Student: The target is an anti-sigma factor antagonist from Verrucomicrobiota, and the binder is an antibody Fv.

Target: MQITKSEQGSWVVLTLVGKLDNTGAAELEAALLPLLTGGSVVLDFTEIEYVASSGFRALMVGLKQQTANQGRFVLAAMSEPVRRFFDIAGLGRVFKIVNTVQSVVDGGV

Starting design: VH: EVKLLESGGGLVKPGGSLKLSCTASGITISRSYMSWVRQIPEKRLEWVASIYTSGETSYPDSVAGRFTISRDNVRNILYLQMSSLRSEDTALYYCARGVFFDYWGQGTLVTVSS VL: DIVMTQAAFSNPVTLGTSASISCRSTKSLLYDDGASSLYWYLQKPGQSPQLLIYQGSYRYSGVPNRFSSSGSGTDFTLRISRVEAEDVGVYYCAQKMEYPYTFGGGTKLEIK

The two are predicted to dock like this:
């Protein structure tokens, strides 16, 4: 999986490409670790193909840690097929999910 | 609504070159995973190129070094530059959007014949 | 490369009955949760392919629930209950587990 970090305003943007399987989830956790400090983090899901159980666990860890630090943790730009993985897993209302990265940067999410 | 329209196909001799275009509306190509997939008439589908939002590209061995996927982000056009064409490259060439190939154009026919 | 294998023709079916289309892969397509990196596309006569099923068993938006897919990591079946005239075409399976992405040879569904 490829992970690209950028900044837009006060948000750290992680652009994710590929699959959140065992390998991709481990790579995501490693990229998230230095960012889980109570700031604002948005994950760009535009090119995510699948989220396996390990991927959901990595996302839950990120959410839990940011919540504990009073930070923001937002998922953005999911395709309808990818959003369905979250809904079937019962996690569609657990995360803050928005349509675009730009709406987070522009709005006060 | 997403619309993809391929063009630039035609008859070309073996060893020749051809550049295909895919015009897009309803999506921004620079923010989409984009691919070319070809079909031998009434037969097999074969993936031939992809470009990530980063601009990174990937190809199968059958076309690596001969085909180049690219894009014009200003005009919102996807390209496939084909060179060193062979008779086995004769196919209908589709552009496809997204990691699921959930939108396809109508295709443009490339015929490689002497 | 992962080879995807399909029979070229299904048995012709009567309208309103069920059809099954098989696909096999040379490697397992399983993720760690039991889902598979398997896709089904339909190409109706004179049309480009359209996505029916993604990631093993998920129906794409707008696909009727009479389409379903199941599998065991290497052996997959697309089932069409109550076949309609609009279901005529060629059905392709595909894998996106690893590069290069590969398609089956297609199975033509015929109506009696």
């Amino acid at each position: 999986m490829q992970i690209t970090k950028s900044e837009q305003g006060s948000w750290v943007v992680l652009t994710l490409v590929g699959k959140l399987d065992n390998t991709g989830a481990a790579e995501l956790e490693a990229a998230l670790l230095p960012l889980l400090t109570g700031g604002s983090v948005v994950l760009d899901f535009t090119e995510i193909e699948y989220v396996a159980s390990s991927g959901f666990r990595a996302l839950m860890v990120g959410l839990k840690q940011q919540t504990a630090n009073q930070g923001r943790f937002v998922l953005a730009a999911m395709s309808e097929p990818v959003r369905r993985f979250f809904d079937i897993a019962g996690l569609g209302r657990v995360f803050k999910i928005v349509n675009t990265v730009q709406s987070v940067v522009d709005g006060g999410v | 609504e997403v619309k993809l329209l391929e063009s630039g196909g035609g008859l070309v001799k073996p060893g020749g070159s051809l550049k295909l275009s895919c015009t897009a509306s309803g999506i921004t190509i620079s923010r989409s995973y984009m691919s070319w997939v070809r079909q031998i008439p009434e037969k097999r589908l074969e993936w031939v190129a992809s470009i990530y939002t980063s601009g990174e590209t990937s190809y199968p061995d059958s076309v690596a070094g001969r085909f180049t996927i690219s894009r014009d982000n200003v005009r919102n056009i996807l390209y496939l530059q084909m060179s060193s064409l062979r008779s086995e490259d004769t196919a209908l060439y589709y552009c496809a959007r997204g990691v699921f190939f959930d939108y396809w154009g109508q295709g443009t026919l490339v015929t490689v014949s002497s | 490369d992962i080879v995807m294998t399909q029979a070229a023709f299904s048995n012709p079916v009567t309208l309103g009955t069920s059809a099954s289309i098989s696909c096999r892969s040379t490697k397992s397509l399983l993720y760690d949760d039991g889902a598979s990196s398997l896709y089904w596309y339909l190409q109706k006569p004179g049309q480009s392919p359209q996505l029916l099923i993604y990631q093993g068993s998920y129906r794409y938006s707008g696909v009727p629930n009479r389409f379903s897919s199941s599998g065991s990591g290497t052996d997959f079946t697309l089932r069409i209950s109550r076949v309609e005239a609009e279901d005529v075409g060629v059905y392709y399976c595909a894998q996106k587990m690893e590069y290069p992405y590969t398609f089956g040879g297609g199975t033509k569904l015929e109506i009696k």

How does the binder sit?

Tutor: With each chain numbered sequentially, VH Y33, T53 and V99 gather around target E47, while VH F100 lies against target E49, P81 and V82. VL Y31, D33 and Q55 surround target Y50, and VL D32 hydrogen-bonds to target S54. VL Y54, Y58 and Y60 cover a helical patch formed by target P81, F85 and I88. These structures, like every gain, loss and neutral effect we discuss, are computed rather than measured.

Student: The first round combines VH R31G, VL D33N and VL Y58H. Is that positive, negative or null for affinity?

Tutor: Strongly negative, by prediction. Beforehand, VH R31 grazes target T46, VL D33 hydrogen-bonds to target Y50, and VL Y58 rests on target F85 and I88. The variant cannot be placed reliably on the target, so its contacts are unknown and no single edit can be blamed. The starting design remains the running best.

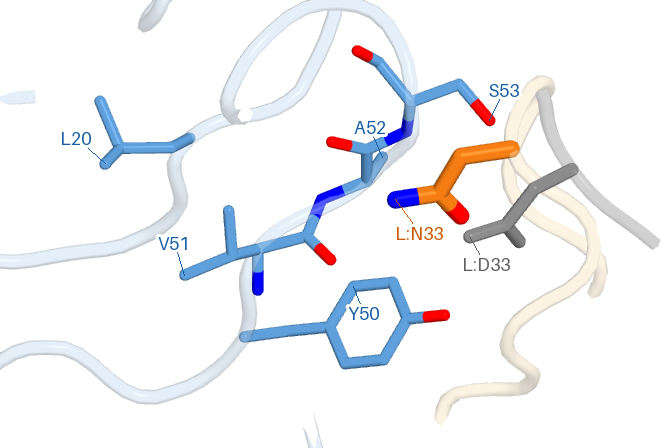
VL D33N is laid onto the earlier pose near target Y50 and A52, with the old side chain gray, the new one orange and target residues blue. Only one of the repeated predictions is pictured each time, with dashes for its possible hydrogen bonds; a bond that most other predictions lack is treated as absent in the text.

Student: Does VH R31E damage the interface?

Tutor: No, it is predicted to benefit binding, and it joins the running best. Arginine and glutamate both only brush target T46 from this CDR-H1 position, so direct contacts do not explain the gain. The charge reversal may act at longer range.

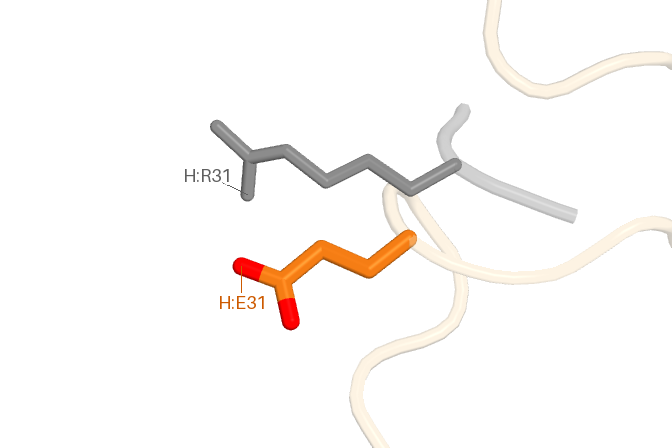
VH R31E is shown with no target residue close enough to be drawn.

Student: After VH Y33R, VL Y58F and VL M97W, does the binder attach better than before?

Tutor: Yes, it is expected to attach better, and all three edits carry forward. Where VH Y33 leans on target E47, arginine forms salt bridges with both E47 and E49. VL F58, lacking the hydroxyl, keeps a ring against target F85 and I88 and also meets R84. VL W97 bonds to target K19 through its backbone, just as methionine does. A bond from the VL R59 backbone to target R84, seen in the starting design, also returns. Pairing a positive charge with neighbouring glutamates is an appealing explanation, but this round isolates none of the edits.

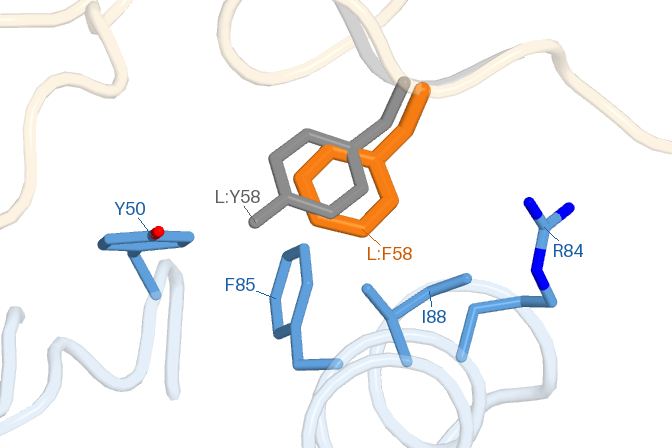
VL Y58F is shown with target Y50, R84, F85 and I88.

Student: True or false: compared with the running best, VL D32M changes binding very little.

Tutor: False; predicted binding deteriorates sharply, and the edit is dropped. Aspartate sits against target N22 and hydrogen-bonds to S54, whereas methionine loses that bond and hardly reaches N22. VL F58 also parts from target R84. New hydrogen bonds from VL Y31 to target K19 and VL S61 to target E80 do not compensate. A greasy side chain seems poorly suited to this polar spot.

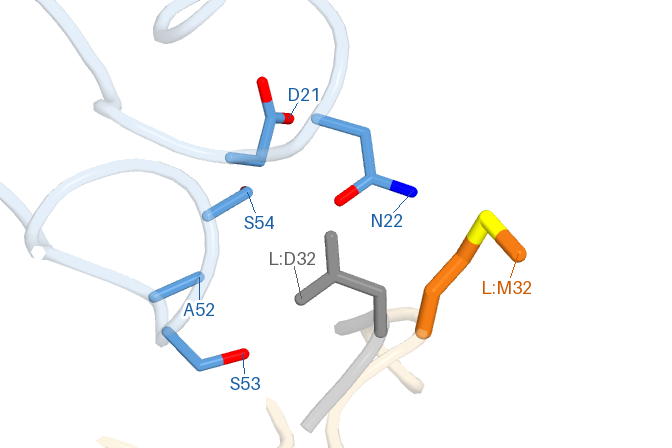
VL D32M is shown with target D21, N22 and S54.

Student: Could VH I29V give the binder a tighter hold?

Tutor: No, the modelled hold stays similar, so the running best keeps isoleucine. Neither residue makes a lasting contact with the target, which may be why shortening this CDR-H1 side chain by a carbon matters little.

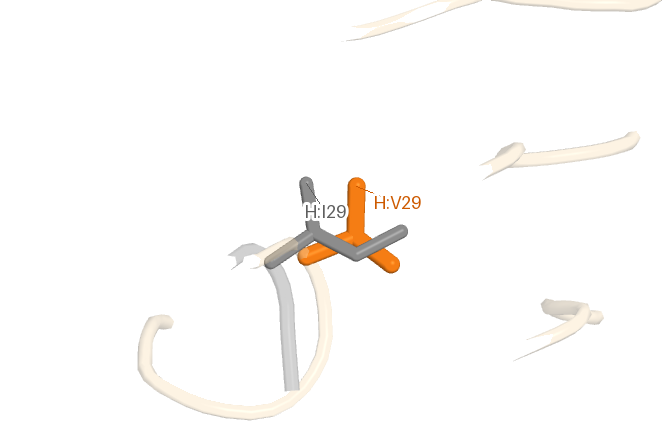
VH I29V is shown with no target residue within drawing range.

Student: Rate VL Y31F as positive, negative or null for affinity.

Tutor: Negative, according to the prediction, so tyrosine stays. Both rings lie against target K19 and Y50, and phenylalanine also meets D21, so no lost contact explains the decline. The hydroxyl may suit the charged surroundings better than a bare ring edge does.

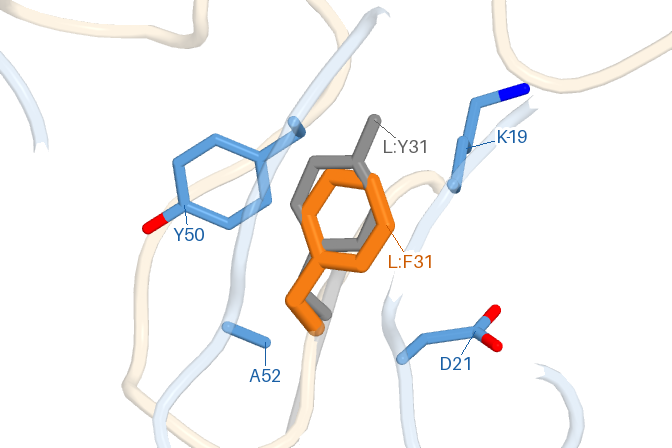
VL Y31F is shown with target K19, D21 and Y50.

Student: Do VH I29V, VL A35G and VL Y99R together harm the interface?

Tutor: No, computed binding improves, and this becomes the running best. VL A35 rests on target Y50, which glycine only skims. VH position 29 and VL position 99 have no persistent target contact before or after, so the contacts leave the gain unexplained. Since VH I29V alone is about neutral, the VL edits may be responsible, perhaps through loop shape or charge, but their effects cannot be separated.

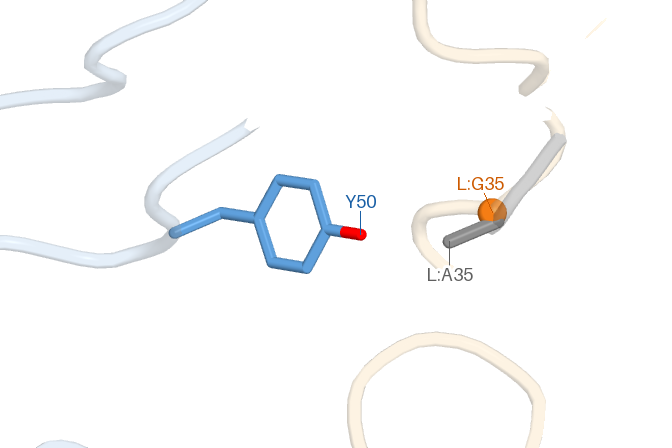
VL A35G is shown beside target Y50.

Student: With VL Y31H, does the binder attach better?

Tutor: No, it is predicted to attach less well, and the edit is left behind. Histidine still meets target K19 and Y50, but VL D32 loses its bond to target S54 and sits near the like-charged target D21. The VL K96 backbone bond to target K19 disappears, as does the contact of VL F58 with target R84. Tyrosine may therefore help hold its neighbours in place.

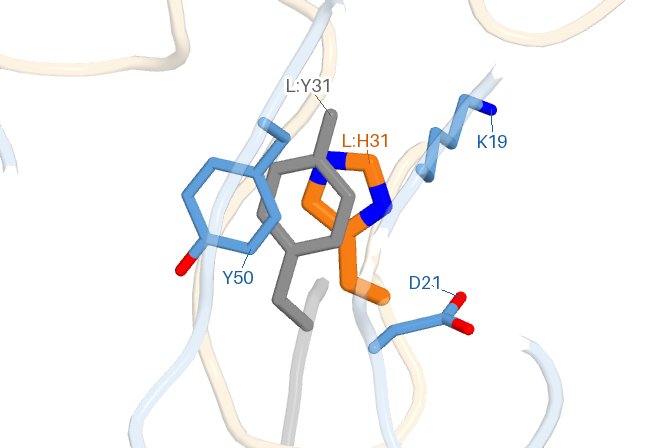
VL Y31H is shown with target K19, D21 and Y50.

Student: True or false: combining VH R33Y, VL D32S and VL S61N changes binding very little.

Tutor: False; modelled binding falls steeply, and none is kept. VH Y33 merely touches target E47, giving up the salt bridges to E47 and E49. VL S32 hydrogen-bonds to target N22 in place of aspartate's bond to S54. VL N61 turns a glancing contact with target E80 into a hydrogen bond. The lost interactions plausibly outweigh the new ones, though each edit's share is unknown.

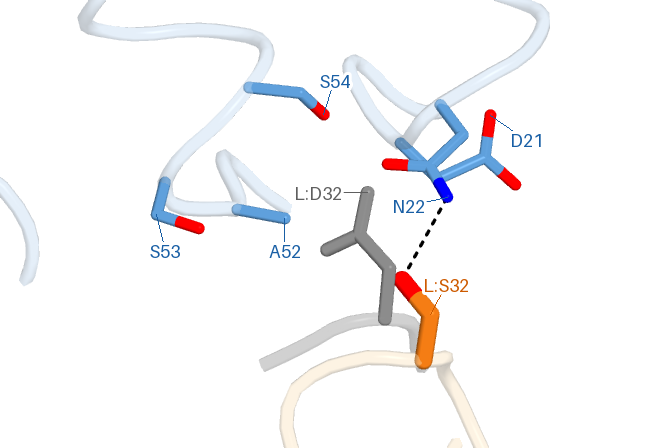
VL D32S is shown with target D21, N22 and S54.

Student: Could VL F58L tighten the hold?

Tutor: No, the expected hold is far looser, so phenylalanine stays. Leucine still reaches target F85 and I88 but loses R84. Being hydrophobic is apparently not enough here: a broad, flat ring may cover this helix face better than a shorter, branched side chain.

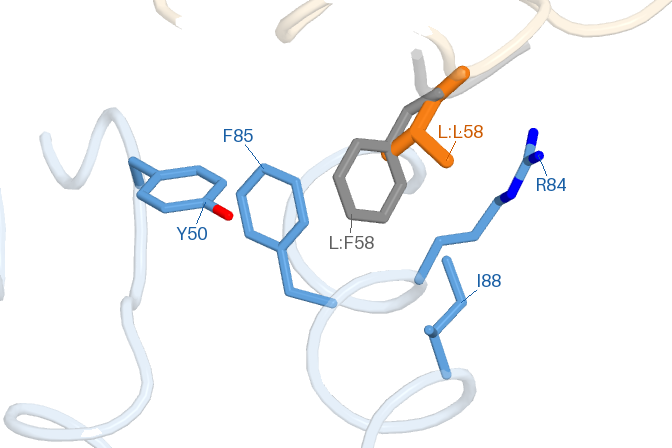
VL F58L is shown with target R84, F85 and I88.

Student: How do VH R33Y, VH F100H and VL W97Y rate together: positive, negative or null?

Tutor: Heavily negative for predicted affinity, and the running best stands. The edits remove the arginine that pairs with target E47 and E49, put a more polar ring where VH F100 meets target E49, P81, V82 and F85, and alter a residue whose backbone bonds to target K19. No trustworthy pose emerges, so blaming lost charge pairing or packing is only inference.

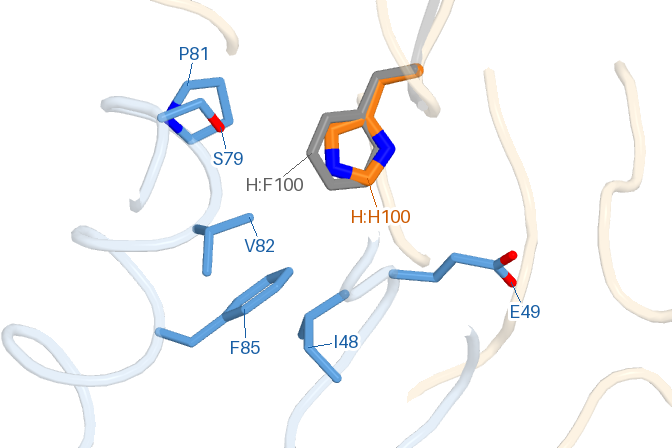
VH F100H is laid onto the earlier pose near target E49, P81, V82 and F85.

Student: Does VH F100W by itself damage the interface?

Tutor: Yes, binding is predicted to suffer, and the edit is dropped. Tryptophan keeps phenylalanine's contacts with target E49, P81, V82 and F85 and adds a hydrogen bond to the E49 backbone. Elsewhere, VL D32 gains a bond to the target S53 backbone, while VL F58 loses target R84. The bulkier ring may shift the fit at a cost that the added bonds do not repay.

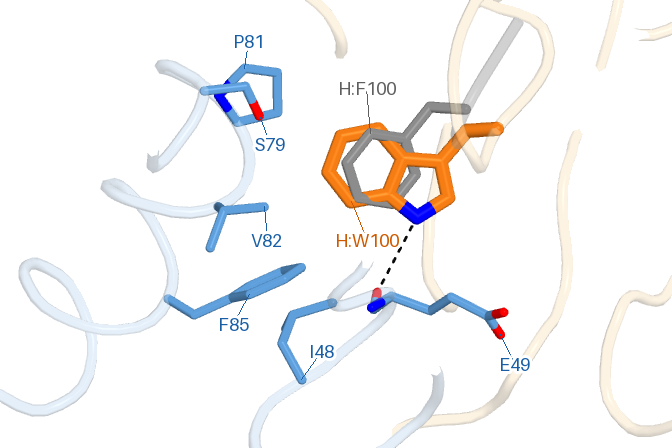
VH F100W is shown with target E49, P81, V82 and F85.

Student: After VL D32E, does the binder attach better than before?

Tutor: No, about as before in the prediction, so aspartate stays. Glutamate preserves the contact with target N22 and the bond to S54, adds bonds to both residues' backbones, and touches target D21 and A52. Set beside methionine, this suggests that the carboxylate is what matters. The extra contacts may be offset by the cost of ordering a longer side chain.

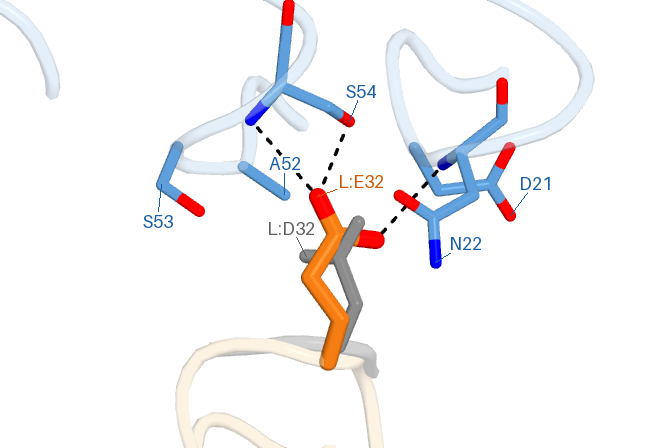
VL D32E is shown with target D21, N22, A52 and S54.

Student: True or false: VH F100I, VL Y31H and VL S61H together leave binding nearly unchanged.

Tutor: False; computed binding is much weaker, and none carries forward. The edits replace the VH ring against target P81, V82 and F85, the VL tyrosine against target K19 and Y50, and a VL serine just within reach of target E80. The new binding position is too uncertain to describe. VL Y31H is unfavorable alone, so it probably contributes, and losing the VH ring may add to that.

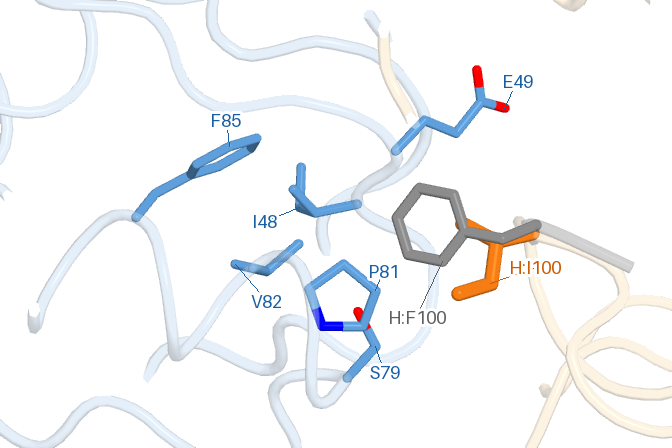
VH F100I is laid onto the earlier pose near target E49, P81, V82 and F85.

Student: Could VL Y60E give a tighter hold?

Tutor: No, a looser hold is predicted, and tyrosine stays. Its ring lies on target P81, while glutamate finds no stable partner. VL Y54 also loses its bond to the P81 backbone, VH F100 loses target V82, and VH V99 loses target E47, although VH T53 picks up target T46. Aromatic rings pack well on proline, and this one may steady the surrounding interface.

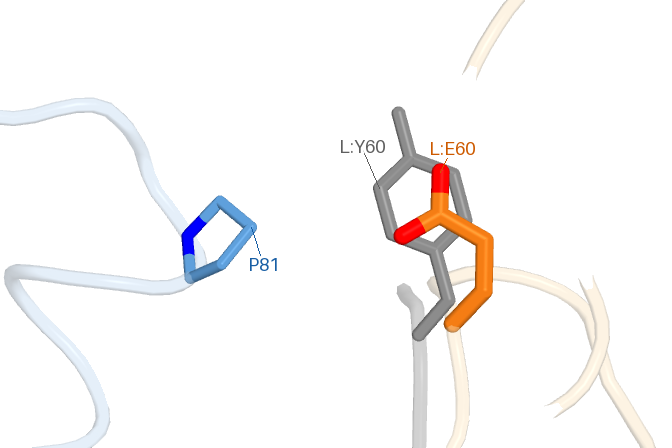
VL Y60E is shown beside target P81.

Student: Which design is best overall?

Tutor: The one carrying VH I29V, R31E and Y33R with VL A35G, Y58F, M97W and Y99R. It is predicted to bind far better than the start, with a confidently modelled interface.

Final design: VH: EVKLLESGGGLVKPGGSLKLSCTASGITVSESRMSWVRQIPEKRLEWVASIYTSGETSYPDSVAGRFTISRDNVRNILYLQMSSLRSEDTALYYCARGVFFDYWGQGTLVTVSS VL: DIVMTQAAFSNPVTLGTSASISCRSTKSLLYDDGGSSLYWYLQKPGQSPQLLIYQGSFRYSGVPNRFSSSGSGTDFTLRISRVEAEDVGVYYCAQKWERPYTFGGGTKLEIK

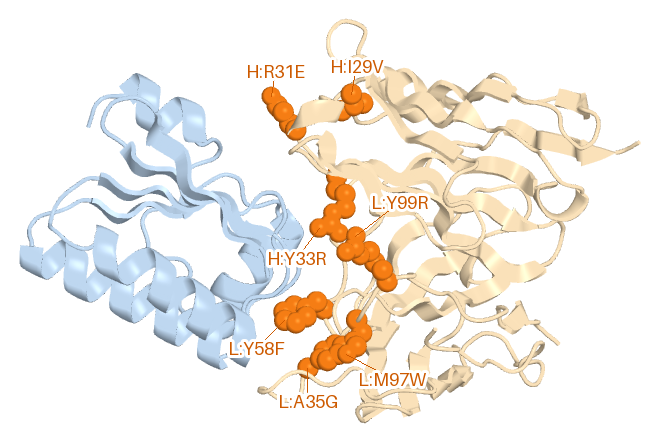
The whole final complex shows the target in pale blue and the binder in pale orange, with side chains that differ from the start as orange spheres.

Student: What does this target want from a binder?

Tutor: The predictions favor aromatic cover over target P81, V82, F85 and I88, supplied by VH F100 and VL Y54, F58 and Y60. They also favor tyrosine at VL 31 against target K19 and Y50, and a carboxylate at VL 32, either aspartate or glutamate, bonding to target S54. Arginine at VH 33 complements target E47 and E49, though its support comes only from combined edits. At the rim, glutamate does better than arginine at VH 31.

The modelled interface also keeps hydrogen bonds from VH T53 to target E47, VL D33 to target Y50, VL Q55 to the target E49 backbone, and the VL K96 and W97 backbones to target K19, none of them probed alone.

The predictions argue against methionine at VL 32, phenylalanine or histidine at VL 31, leucine at VL 58, glutamate at VL 60 and tryptophan at VH 100. They favor keeping each ring's size and character, even when a replacement offers an extra hydrogen bond.